# Reshaping a nanobody against a barstar-domain protein

Our target is a bacterial protein containing a barstar (barnase inhibitor) domain.

Target sequence: MEQIIVINGNNFSDEEGFYNEVDKVLTKNLDWKTGHNLNAFNDLLHGGFGVHNYEEPISLKWVNFAKSQKELGEEFTDTVMDIILSHEHVEFLMEE

Starting design, a nanobody: EVQLVESGGGLVQAGGSLRLSCVASGIKVLAHELAWYRQPPGNERDWVATIRLSRIKYADSVKGRFTVSRDNAKNTLYLQMNSLEPEDTATYYCWDGKNDIWGQGTLVTVSS

Modelled complex:
Amino acid sequence: MEQIIVINGNNFSDEEGFYNEVDKVLTKNLDWKTGHNLNAFNDLLHGGFGVHNYEEPISLKWVNFAKSQKELGEEFTDTVMDIILSHEHVEFLMEE
Amino acid sequence: EVQLVESGGGLVQAGGSLRLSCVASGIKVLAHELAWYRQPPGNERDWVATIRLSRIKYADSVKGRFTVSRDNAKNTLYLQMNSLEPEDTATYYCWDGKNDIWGQGTLVTVSS
């Protein structure tokens, strides 16, 4: 069964909040804090940070995407989506 | 295999509306730059609109009358055409910019 990882748009309202949500759902038991930037996000999607194995197929679901797009801006959310879509092992699911 | 299939064309009176559909297979419509083009009889293909993620651009001749939308669950691109004019008569094509793939087209005829 493919693992479903949820980025819940209800949990954040700005870029720092987005990165905090990402840390929560894509990492586990790290002794160090991940970078809060798009390059670090890209690295987390590869896996190996306690949630999914390196290049393990996953489903990544973004809940309430419309709120996130409004609050973070279309340019930022488009860039995040481009990063997600560049990972062939990641199936992106969007709820507006 | 990447395939695009347009539908929804037909005969409509000037001032009327039509909605075109482009159903994709072999790609995810969210992941690609997609466009609508049209080819009036005896003329070259003209760009109508492009969609990439949240960004949508329109040719000046259709701004305010045509709206592009996407249904990711149905993997379908739409073109809502309002306030149609005889000059909008054309075969409408869906295009995937990444693979340079065209649909077969759907004919729209606008009568006066």
């Amino acid at each position: 069964m493919e693992q479903i990882i949820v980025i819940n748009g209800n949990n954040f309202s700005d870029e720092e909040g987005f990165y905090n949500e990402v840390d929560k759902v894509l990492t586990k038991n790290l002794d160090w804090k991940t970078g809060h930037n798009l390059n670090a996000f890209n690295d987390l999607l590869h896996g190996g940070f306690g949630v999914h194995n390196y290049e393990e197929p996953i489903s990544l679901k973004w809940v309430n995407f419309a709120k996130s797009q409004k609050e973070l801006g279309e340019e930022f959310t488009d860039t995040v989506m481009d990063i997600i879509l560049s990972h062939e092992h990641v199936e992106f699911l969007m709820e507006e | 295999e990447v395939q695009l299939v347009e539908s929804g064309g037909g005969l409509v009176q000037a001032g009327g509306s039509l909605r075109l559909s482009c159903v994709a297979s072999g790609i995810k419509v969210l992941a690609h730059e997609l466009a609508w083009y049209r080819q009036p009889p005896g003329n070259e293909r003209d760009w109508v609109a492009t969609i990439r993620l949240s960004r949508i651009k329109y040719a000046d001749s259709v701004k305010g009358r045509f709206t592009v939308s996407r249904d990711n669950a149905k993997n379908t691109l739409y073109l809502q055409m309002n306030s149609l004019e005889p000059e909008d008569t054309a075969t409408y094509y869906c295009w995937d910019g990444k693979n340079d793939i065209w649909g077969q087209g759907t004919l729209v005829t606008v009568s006066s």

Every structure and every verdict on binding in this talk was computed; nothing was measured at the bench.

## 1. L30S, R52Y and L53F

The first variant made three swaps in the starting design, which was our first working design. Residues are counted straight along each chain. Leu30, in the binder's first loop (CDR1), packed against the target's Phe92 and Met94, two strand residues. In the second loop (CDR2), Arg52 formed a salt bridge with the target's Asp82, and Leu53 packed on its Asp78 and Met81, all on helices. The swaps put serine at 30, tyrosine at 52 and phenylalanine at 53.

Carrying L30S, R52Y and L53F, the binder was predicted to bind far worse than the working design, which stayed as it was. The model could not place any of the three new side chains reliably. One likely reason is that the variant gave up both a greasy contact and a positive charge facing an acid, though the three effects can't be separated here.

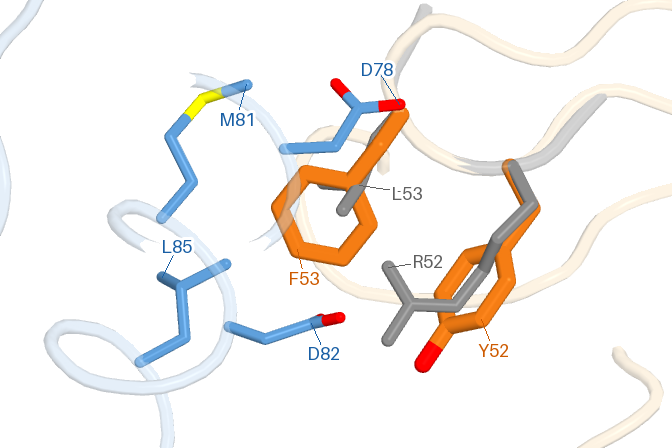
Close-up of L53F and R52Y laid onto the earlier design's pose, with old side chains gray, new ones orange, and the target's Asp78, Met81, Asp82 and Leu85 blue. Here and below, any dashes link polar atoms that lie close in one sampled model; only those that persist from model to model count as bonds in the text.

## 2. K28F

The next variant had a single swap in CDR1 of the same starting design. Lys28 had no steady contact with the target. K28F traded its long, charged chain for an aromatic ring.

Predicted affinity after K28F stood below that of the working design, by a plain margin, so lysine stayed. Phe28 had no dependable position in the model. The contacts don't explain the loss; perhaps a greasy ring without a settled partner was simply a poor exchange for a charge that water tolerates well.

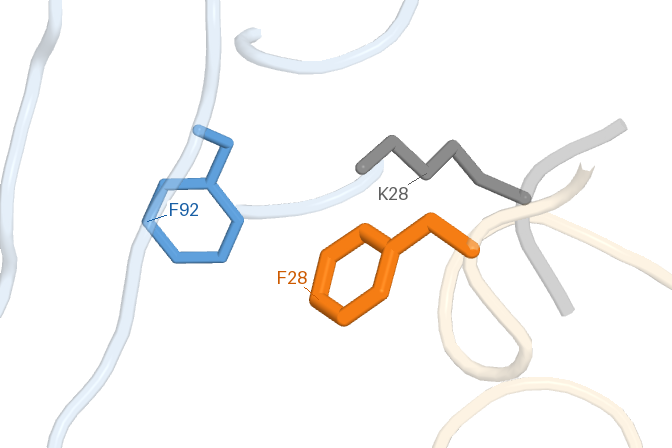
Close-up of K28F, with the target's Phe92.

## 3. R52W, L53E and R55K

This variant changed three CDR2 positions in the starting design. Arg52 still held its salt bridge to the target's Asp82, and Leu53 still packed on Asp78 and Met81. Arg55 only grazed Asp78. The swaps brought in tryptophan, glutamate and lysine, in that order.

The binder was changed by R52W, L53E and R55K, and what followed for binding was, by prediction, severe impairment. The working design was kept. None of the new side chains had a trustworthy placement. Charge offers a likely reason: the variant removed a positive group facing Asp82 and added a negative one near Asp78. R55K kept its charge, but nothing here tells us its separate effect.

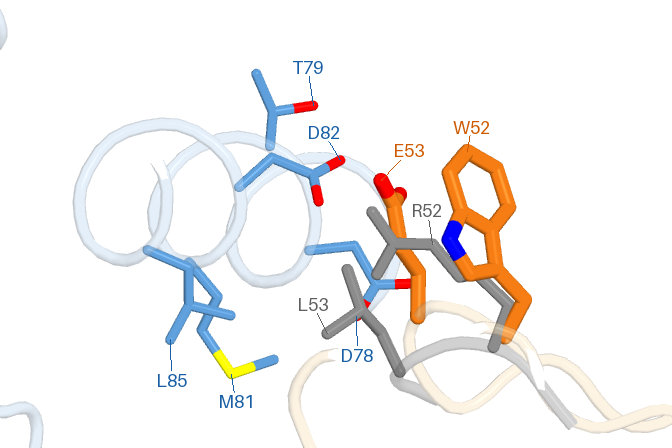
Close-up of L53E and R52W laid onto the earlier design's pose, with the target's Asp78, Thr79, Met81, Asp82 and Leu85.

## 4. L30F, A31T and L34I

Back in CDR1, this variant combined three swaps, again in the starting design. Leu30 packed on the target's Phe92 and Met94, and its neighbor Ala31 packed on Leu85. Leu34 had no steady target contact. They became phenylalanine, threonine and isoleucine.

Carrying L30F, A31T and L34I, the binder was predicted to bind better than the working design. All three swaps were carried forward in a new working design. Phe30 now packed on the target's Phe65, Met81 and Met94, reaching from the strand to the helices. Thr31 kept the contact with Leu85, and Ile34 still had none. Elsewhere, the binder's framework residue Asn72 gained a hydrogen bond to the target's Glu96. The broader aromatic contact at 30 may have helped, but the swaps came together and none can claim the gain.

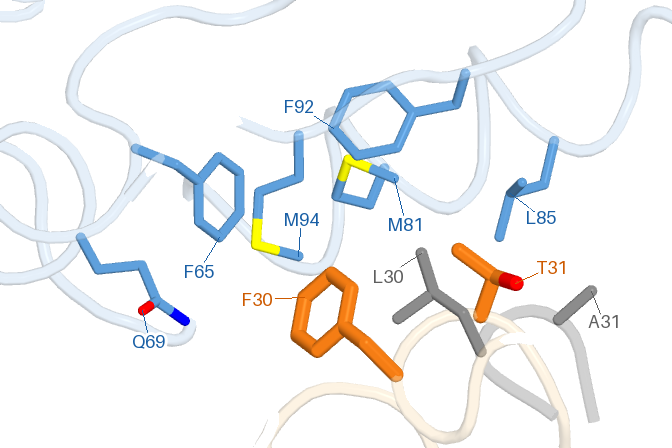
Close-up of L30F and A31T, with the target's Phe65, Gln69, Met81, Leu85, Phe92 and Met94.

## 5. L53V, S54R and I56V

The next variant returned to CDR2. Leu53 packed on the target's Asp78 and Met81. Ser54 packed on Glu74 and made two kinds of hydrogen bond to Asp78, one from its backbone and one from its side chain. Ile56 had no steady contact. Valine replaced Leu53 and Ile56, and arginine replaced Ser54.

Predicted affinity after L53V, S54R and I56V stood far below that of the working design, which did not change. The model gave no reliable placement for any of the three. Valine is smaller than leucine and arginine much larger than serine, so a poorer fit at 53 and 54 is a fair inference, without saying which mattered more.

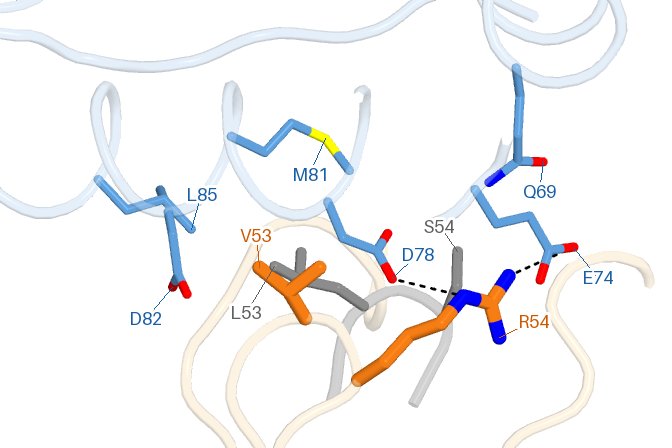
Close-up of L53V and S54R, with the target's Gln69, Glu74, Asp78, Met81, Asp82 and Leu85.

## 6. R55K

This variant tested R55K alone. In the working design, Arg55 was now more engaged than at the start: it packed on the target's Asp78 and formed salt bridges with Asp78 and Asp82. Lysine keeps the positive charge on a slimmer end group.

The binder was changed by R55K, and what followed for binding was a predicted enhancement. Lys55 entered the working design. Its modelled salt bridges ran to the target's Glu75 and Asp78, leaving Asp82 to the binder's Arg52. Spreading positive charge over more of this acidic helix may be why it helped, although the number of bridges did not rise.

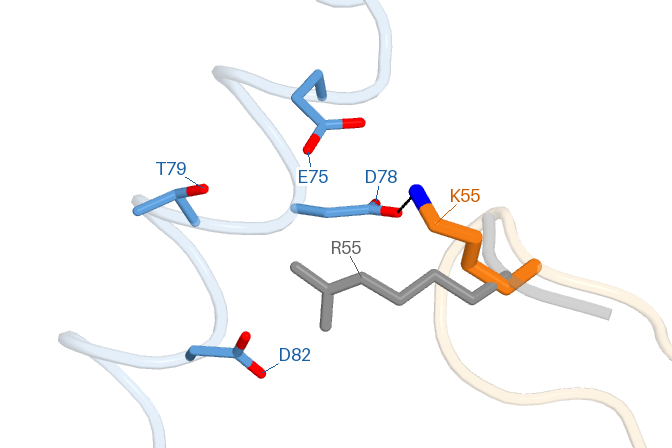
Close-up of R55K, with the target's Glu75, Asp78, Thr79 and Asp82.

## 7. S54D

Next came a single swap at Ser54, the CDR2 residue that packed on the target's Glu74 and hydrogen-bonded to Asp78 through both backbone and side chain. S54D kept the side chain small and polar but gave it a negative charge.

Carrying S54D, the binder was predicted to bind far worse than the working design, and serine was retained. Asp54 had no dependable pose. The probable reason is repulsion: a negative group had been placed beside Glu74 and Asp78, both negative themselves.

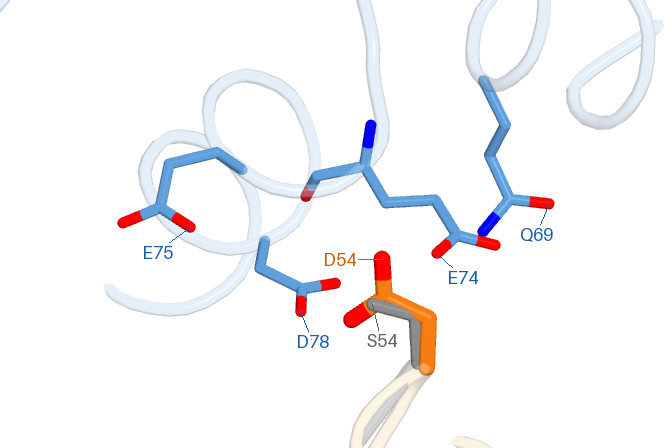
Close-up of S54D laid onto the earlier design's pose, with the target's Gln69, Glu74, Glu75 and Asp78.

## 8. L53F

Here L53F was tried by itself. Leu53 in CDR2 packed on the target's Asp78 and Met81, and phenylalanine offered a larger, aromatic surface at the same spot.

Predicted affinity after L53F stood far below that of the working design, so leucine remained. This time the new side chain was placed with confidence, and it touched more of the target: Asp78, Met81, Asp82 and Leu85. Meanwhile the binder's Thr31 lost its packing on Leu85. The larger ring may have crowded its surroundings, so that wider contact at one position came at a cost to another.

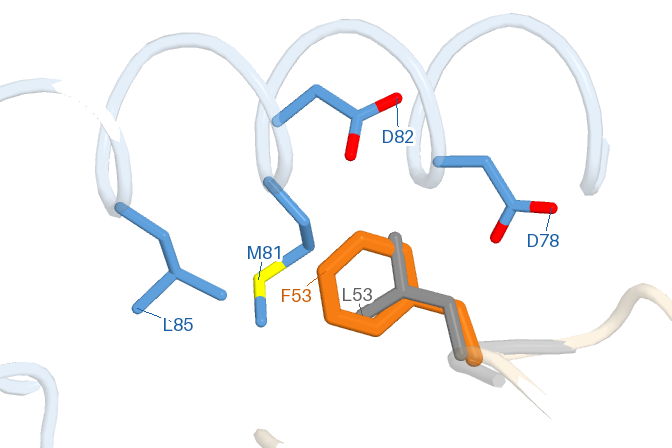
Close-up of L53F, with the target's Asp78, Met81, Asp82 and Leu85.

## 9. S54Y

This variant put tyrosine at position 54. Ser54 still packed on the target's Glu74 and held its backbone and side-chain hydrogen bonds to Asp78. Tyrosine also carries a hydroxyl, but on a large aromatic ring.

The binder was changed by S54Y, and what followed for binding was, in the model, severe impairment. The working design kept its serine. Tyr54 could not be positioned reliably. Size is the likely problem, since having a hydroxyl was evidently not enough.

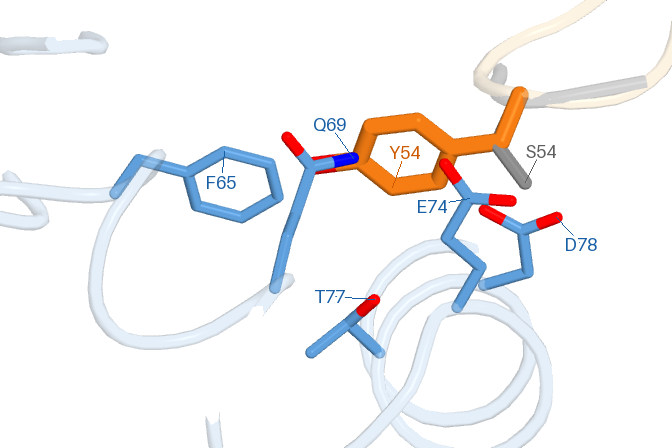
Close-up of S54Y laid onto the earlier design's pose, with the target's Phe65, Gln69, Glu74, Thr77 and Asp78.

## 10. K28G, F30N and S54G

Three swaps spanned both loops. Lys28 merely brushed the target's Leu93. Phe30 packed on Phe65, Met81, Phe92 and Met94, while Ser54 had its usual contacts with Glu74 and Asp78. Glycine went in at 28 and 54, and asparagine at 30.

Carrying K28G, F30N and S54G, the binder was predicted to bind far worse than the working design, which again stood. No new residue had a settled pose. Asparagine is polar and lacks the ring that filled a greasy patch, and glycine has no side chain to replace serine's hydrogen bond. Either loss could have contributed; this variant can't apportion them.

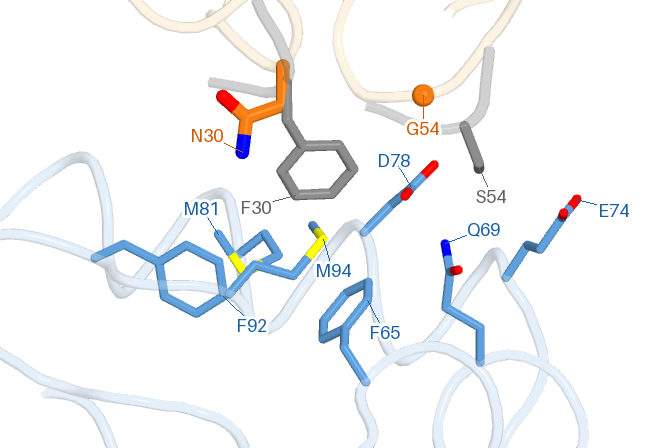
Close-up of F30N and S54G laid onto the earlier design's pose, with the target's Phe65, Gln69, Glu74, Asp78, Met81, Phe92 and Met94.

## 11. S54A

S54A was a smaller change: it removed serine's hydroxyl and left little else altered. Before the swap, Ser54 packed on the target's Glu74 and hydrogen-bonded to Asp78 from backbone and side chain.

Predicted affinity after S54A stood far below that of the working design, and the swap was not kept. Ala54 had no confident placement. Alanine is as compact as this position could ask for, so the missing polar group is the likeliest reason for the loss.

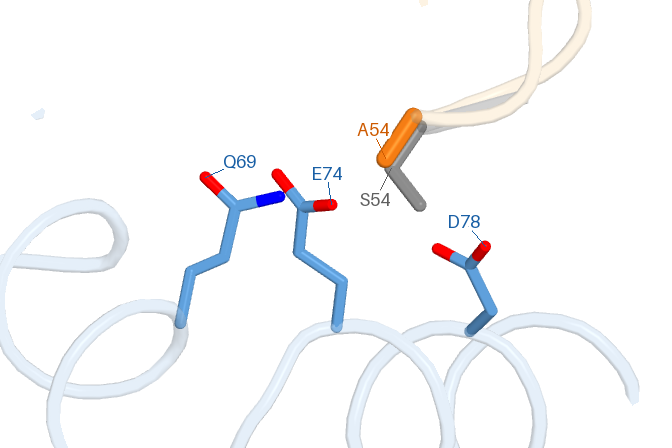
Close-up of S54A laid onto the earlier design's pose, with the target's Gln69, Glu74 and Asp78.

## 12. T31V, R52K and L53F

This variant joined one CDR1 swap to two in CDR2. Thr31 packed on the target's Leu85, Arg52 held its salt bridge to Asp82, and Leu53 packed on Asp78 and Met81. Their replacements were valine, lysine and phenylalanine.

The binder was changed by T31V, R52K and L53F, and what followed for binding was a large predicted impairment. All three swaps were dropped. The model settled on no reliable pose for them. L53F alone had already been predicted to be very harmful, so it may account for much of this; T31V and R52K remain unjudged.

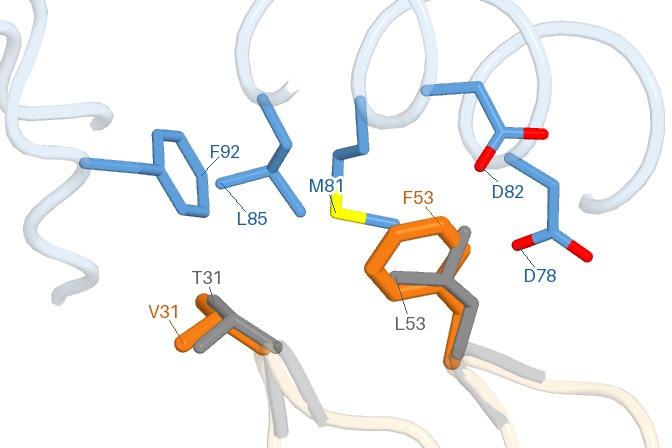
Close-up of L53F and T31V, with the target's Asp78, Met81, Asp82, Leu85 and Phe92.

## 13. S54R

Position 54 now received arginine alone. Ser54 sat against the target's Glu74 and hydrogen-bonded to Asp78, so S54R placed a long, positive side chain near two acids.

Carrying S54R, the binder was predicted to bind far worse than the working design, which kept Ser54. Arg54 had no trustworthy pose. Opposite charges might have been expected to attract, so bulk is the more plausible culprit.

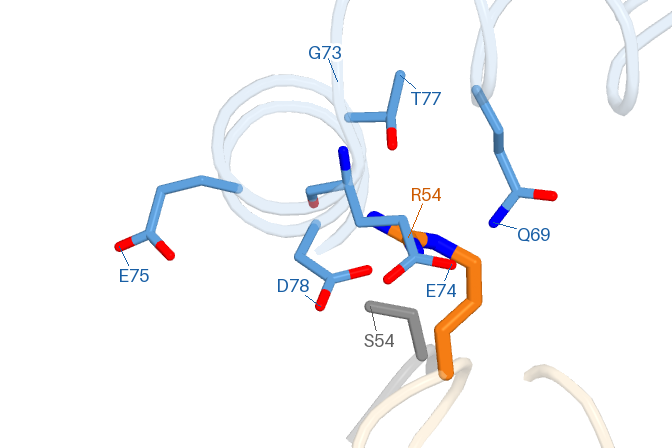
Close-up of S54R laid onto the earlier design's pose, with the target's Gln69, Gly73, Glu74, Glu75, Thr77 and Asp78.

## 14. T31M

In CDR1, Thr31 packed on the target's Leu85. T31M replaced it with a longer, greasier side chain.

Predicted affinity after T31M stood plainly below that of the working design, so threonine stayed. Met31 was modelled against the target's Phe92 instead of Leu85. Its greater length may explain the change of partner, and the new contact evidently did not make up for the old one.

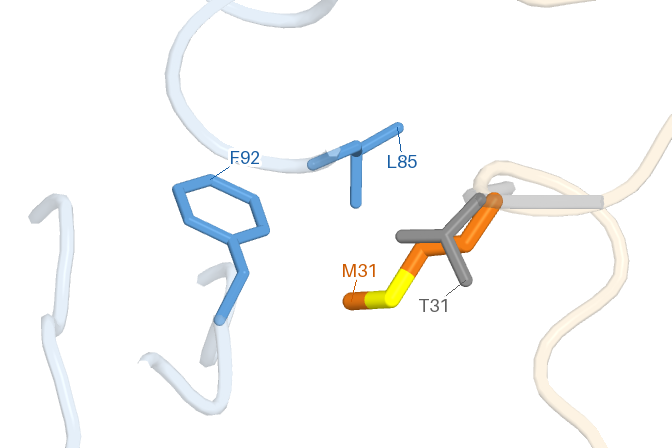
Close-up of T31M, with the target's Leu85 and Phe92.

## 15. K55I

Lys55 in CDR2 formed salt bridges with the target's Glu75 and Asp78. K55I put an uncharged, greasy side chain in its place.

The binder was changed by K55I, and what followed for binding was severe impairment, by prediction. Lysine was kept. Ile55 had no dependable pose. The likely reason is direct: isoleucine cannot form a salt bridge with either acid.

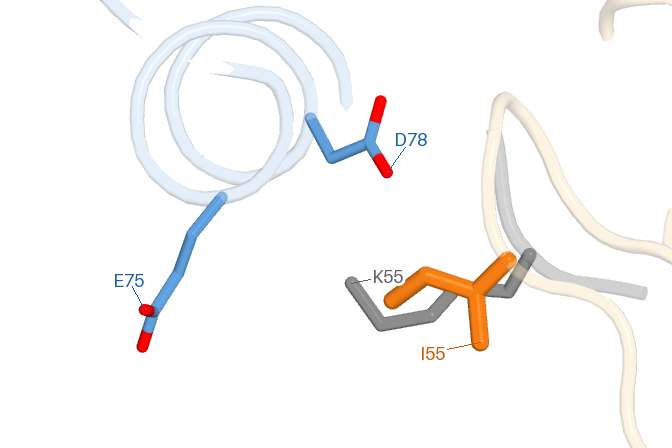
Close-up of K55I, with the target's Glu75 and Asp78.

## 16. L53I

Leu53 packed on the target's Asp78 and Met81. L53I was about as mild as a swap can be, since the two side chains have the same atoms, branched differently.

Carrying L53I, the binder was predicted to bind far worse than the working design, and leucine held its place. Ile53 was not placed with confidence. Size and greasiness barely changed, so shape is the remaining suspect, but the contacts don't show how.

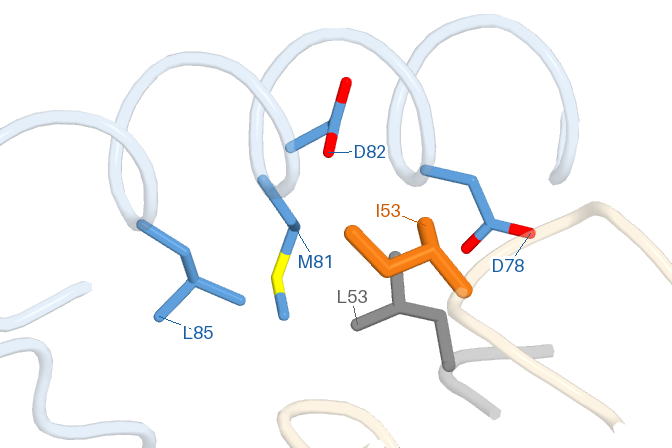
Close-up of L53I, with the target's Asp78, Met81, Asp82 and Leu85.

## 17. K28F

K28F was tried again, now in a working design that already carried Phe30, Thr31, Ile34 and Lys55. Lys28 only brushed the target's Leu93.

Predicted affinity after K28F stood above that of the working design, and Phe28 was carried forward. The ring now had a confident position, packed on the target's Phe92 and Met94. Greasy, aromatic contact with those strand residues probably explains the gain. The same swap was predicted to hurt the starting design, so its value seems to depend on the residues around it, though which of them matter was not isolated.

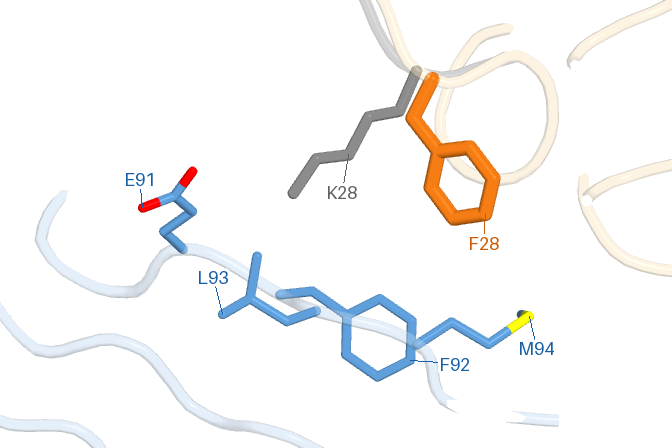
Close-up of K28F, with the target's Glu91, Phe92, Leu93 and Met94.

## 18. F30W

Phe30 packed on the target's Phe65, Met81 and Met94. F30W kept an aromatic side chain there but made it larger.

The binder was changed by F30W, and what followed for binding was a predicted impairment, again a large one. Phenylalanine stayed. Trp30 touched the same three target residues, yet the binder's Phe28 and Asn72 both lost their packing on Met94. The extra bulk may have displaced these neighbors.

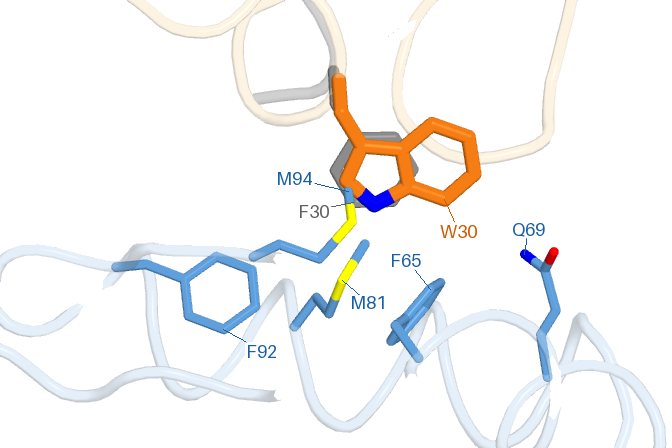
Close-up of F30W, with the target's Phe65, Gln69, Met81, Phe92 and Met94.

## 19. F28W

Phe28 packed on the target's Phe92 and Met94. F28W made the same exchange, a larger aromatic for a smaller one, two positions away.

Carrying F28W, the binder was predicted to bind far worse than the working design, which kept Phe28. Trp28 made only faint contact with the target's Phe92, Leu93 and Met94, while the binder's Thr31 gained packing on Phe92. Tryptophan was probably too large to settle as phenylalanine had.

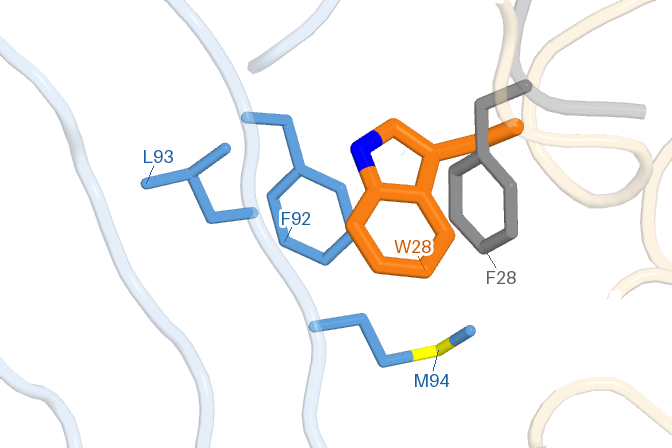
Close-up of F28W, with the target's Phe92, Leu93 and Met94.

## The final design

The overall best was therefore the variant from the second K28F trial, carrying K28F, L30F, A31T, L34I and R55K. It was predicted to bind far better than the starting design, with a confidently modelled interface.

Final design: EVQLVESGGGLVQAGGSLRLSCVASGIFVFTHEIAWYRQPPGNERDWVATIRLSKIKYADSVKGRFTVSRDNAKNTLYLQMNSLEPEDTATYYCWDGKNDIWGQGTLVTVSS

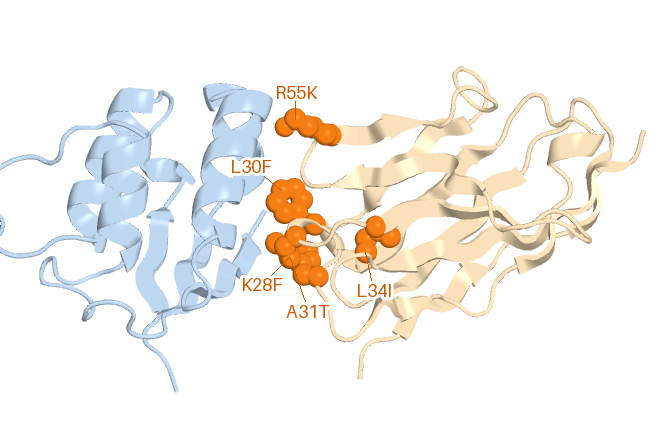
The whole final complex, with the target pale blue, the binder pale orange, and the side chains that differ from the start shown as orange spheres.

## What this target wants from a binder

The predictions favor a binder with two different faces. CDR1 meets a greasy patch made by the target's Phe65, Met81, Leu85, Phe92 and Met94. Phenylalanine suited positions 28 and 30, where tryptophan was predicted to be much worse. Phe28 paid off only in the later design, so judge it alongside its neighbors. At 31, threonine was preferred to methionine; its advantage over the original alanine was never isolated.

CDR2 meets an acidic stretch of helix, and there the fit looks strict. Position 54 favors serine, both small and polar: alanine, aspartate, tyrosine and arginine each failed alone in the predictions. Position 53 favors leucine, with phenylalanine and isoleucine both much worse. Position 55 favors lysine over arginine, and strongly over isoleucine, which has no charge. Arg52 kept its salt bridge to the target's Asp82 in the final design, but it was only ever changed in company, so its importance is likely rather than shown.

What to avoid, on these predictions, is negative charge beside the target's Glu74 and Asp78, bulk at position 54, and the assumption that a larger side chain or more contacts must mean tighter binding.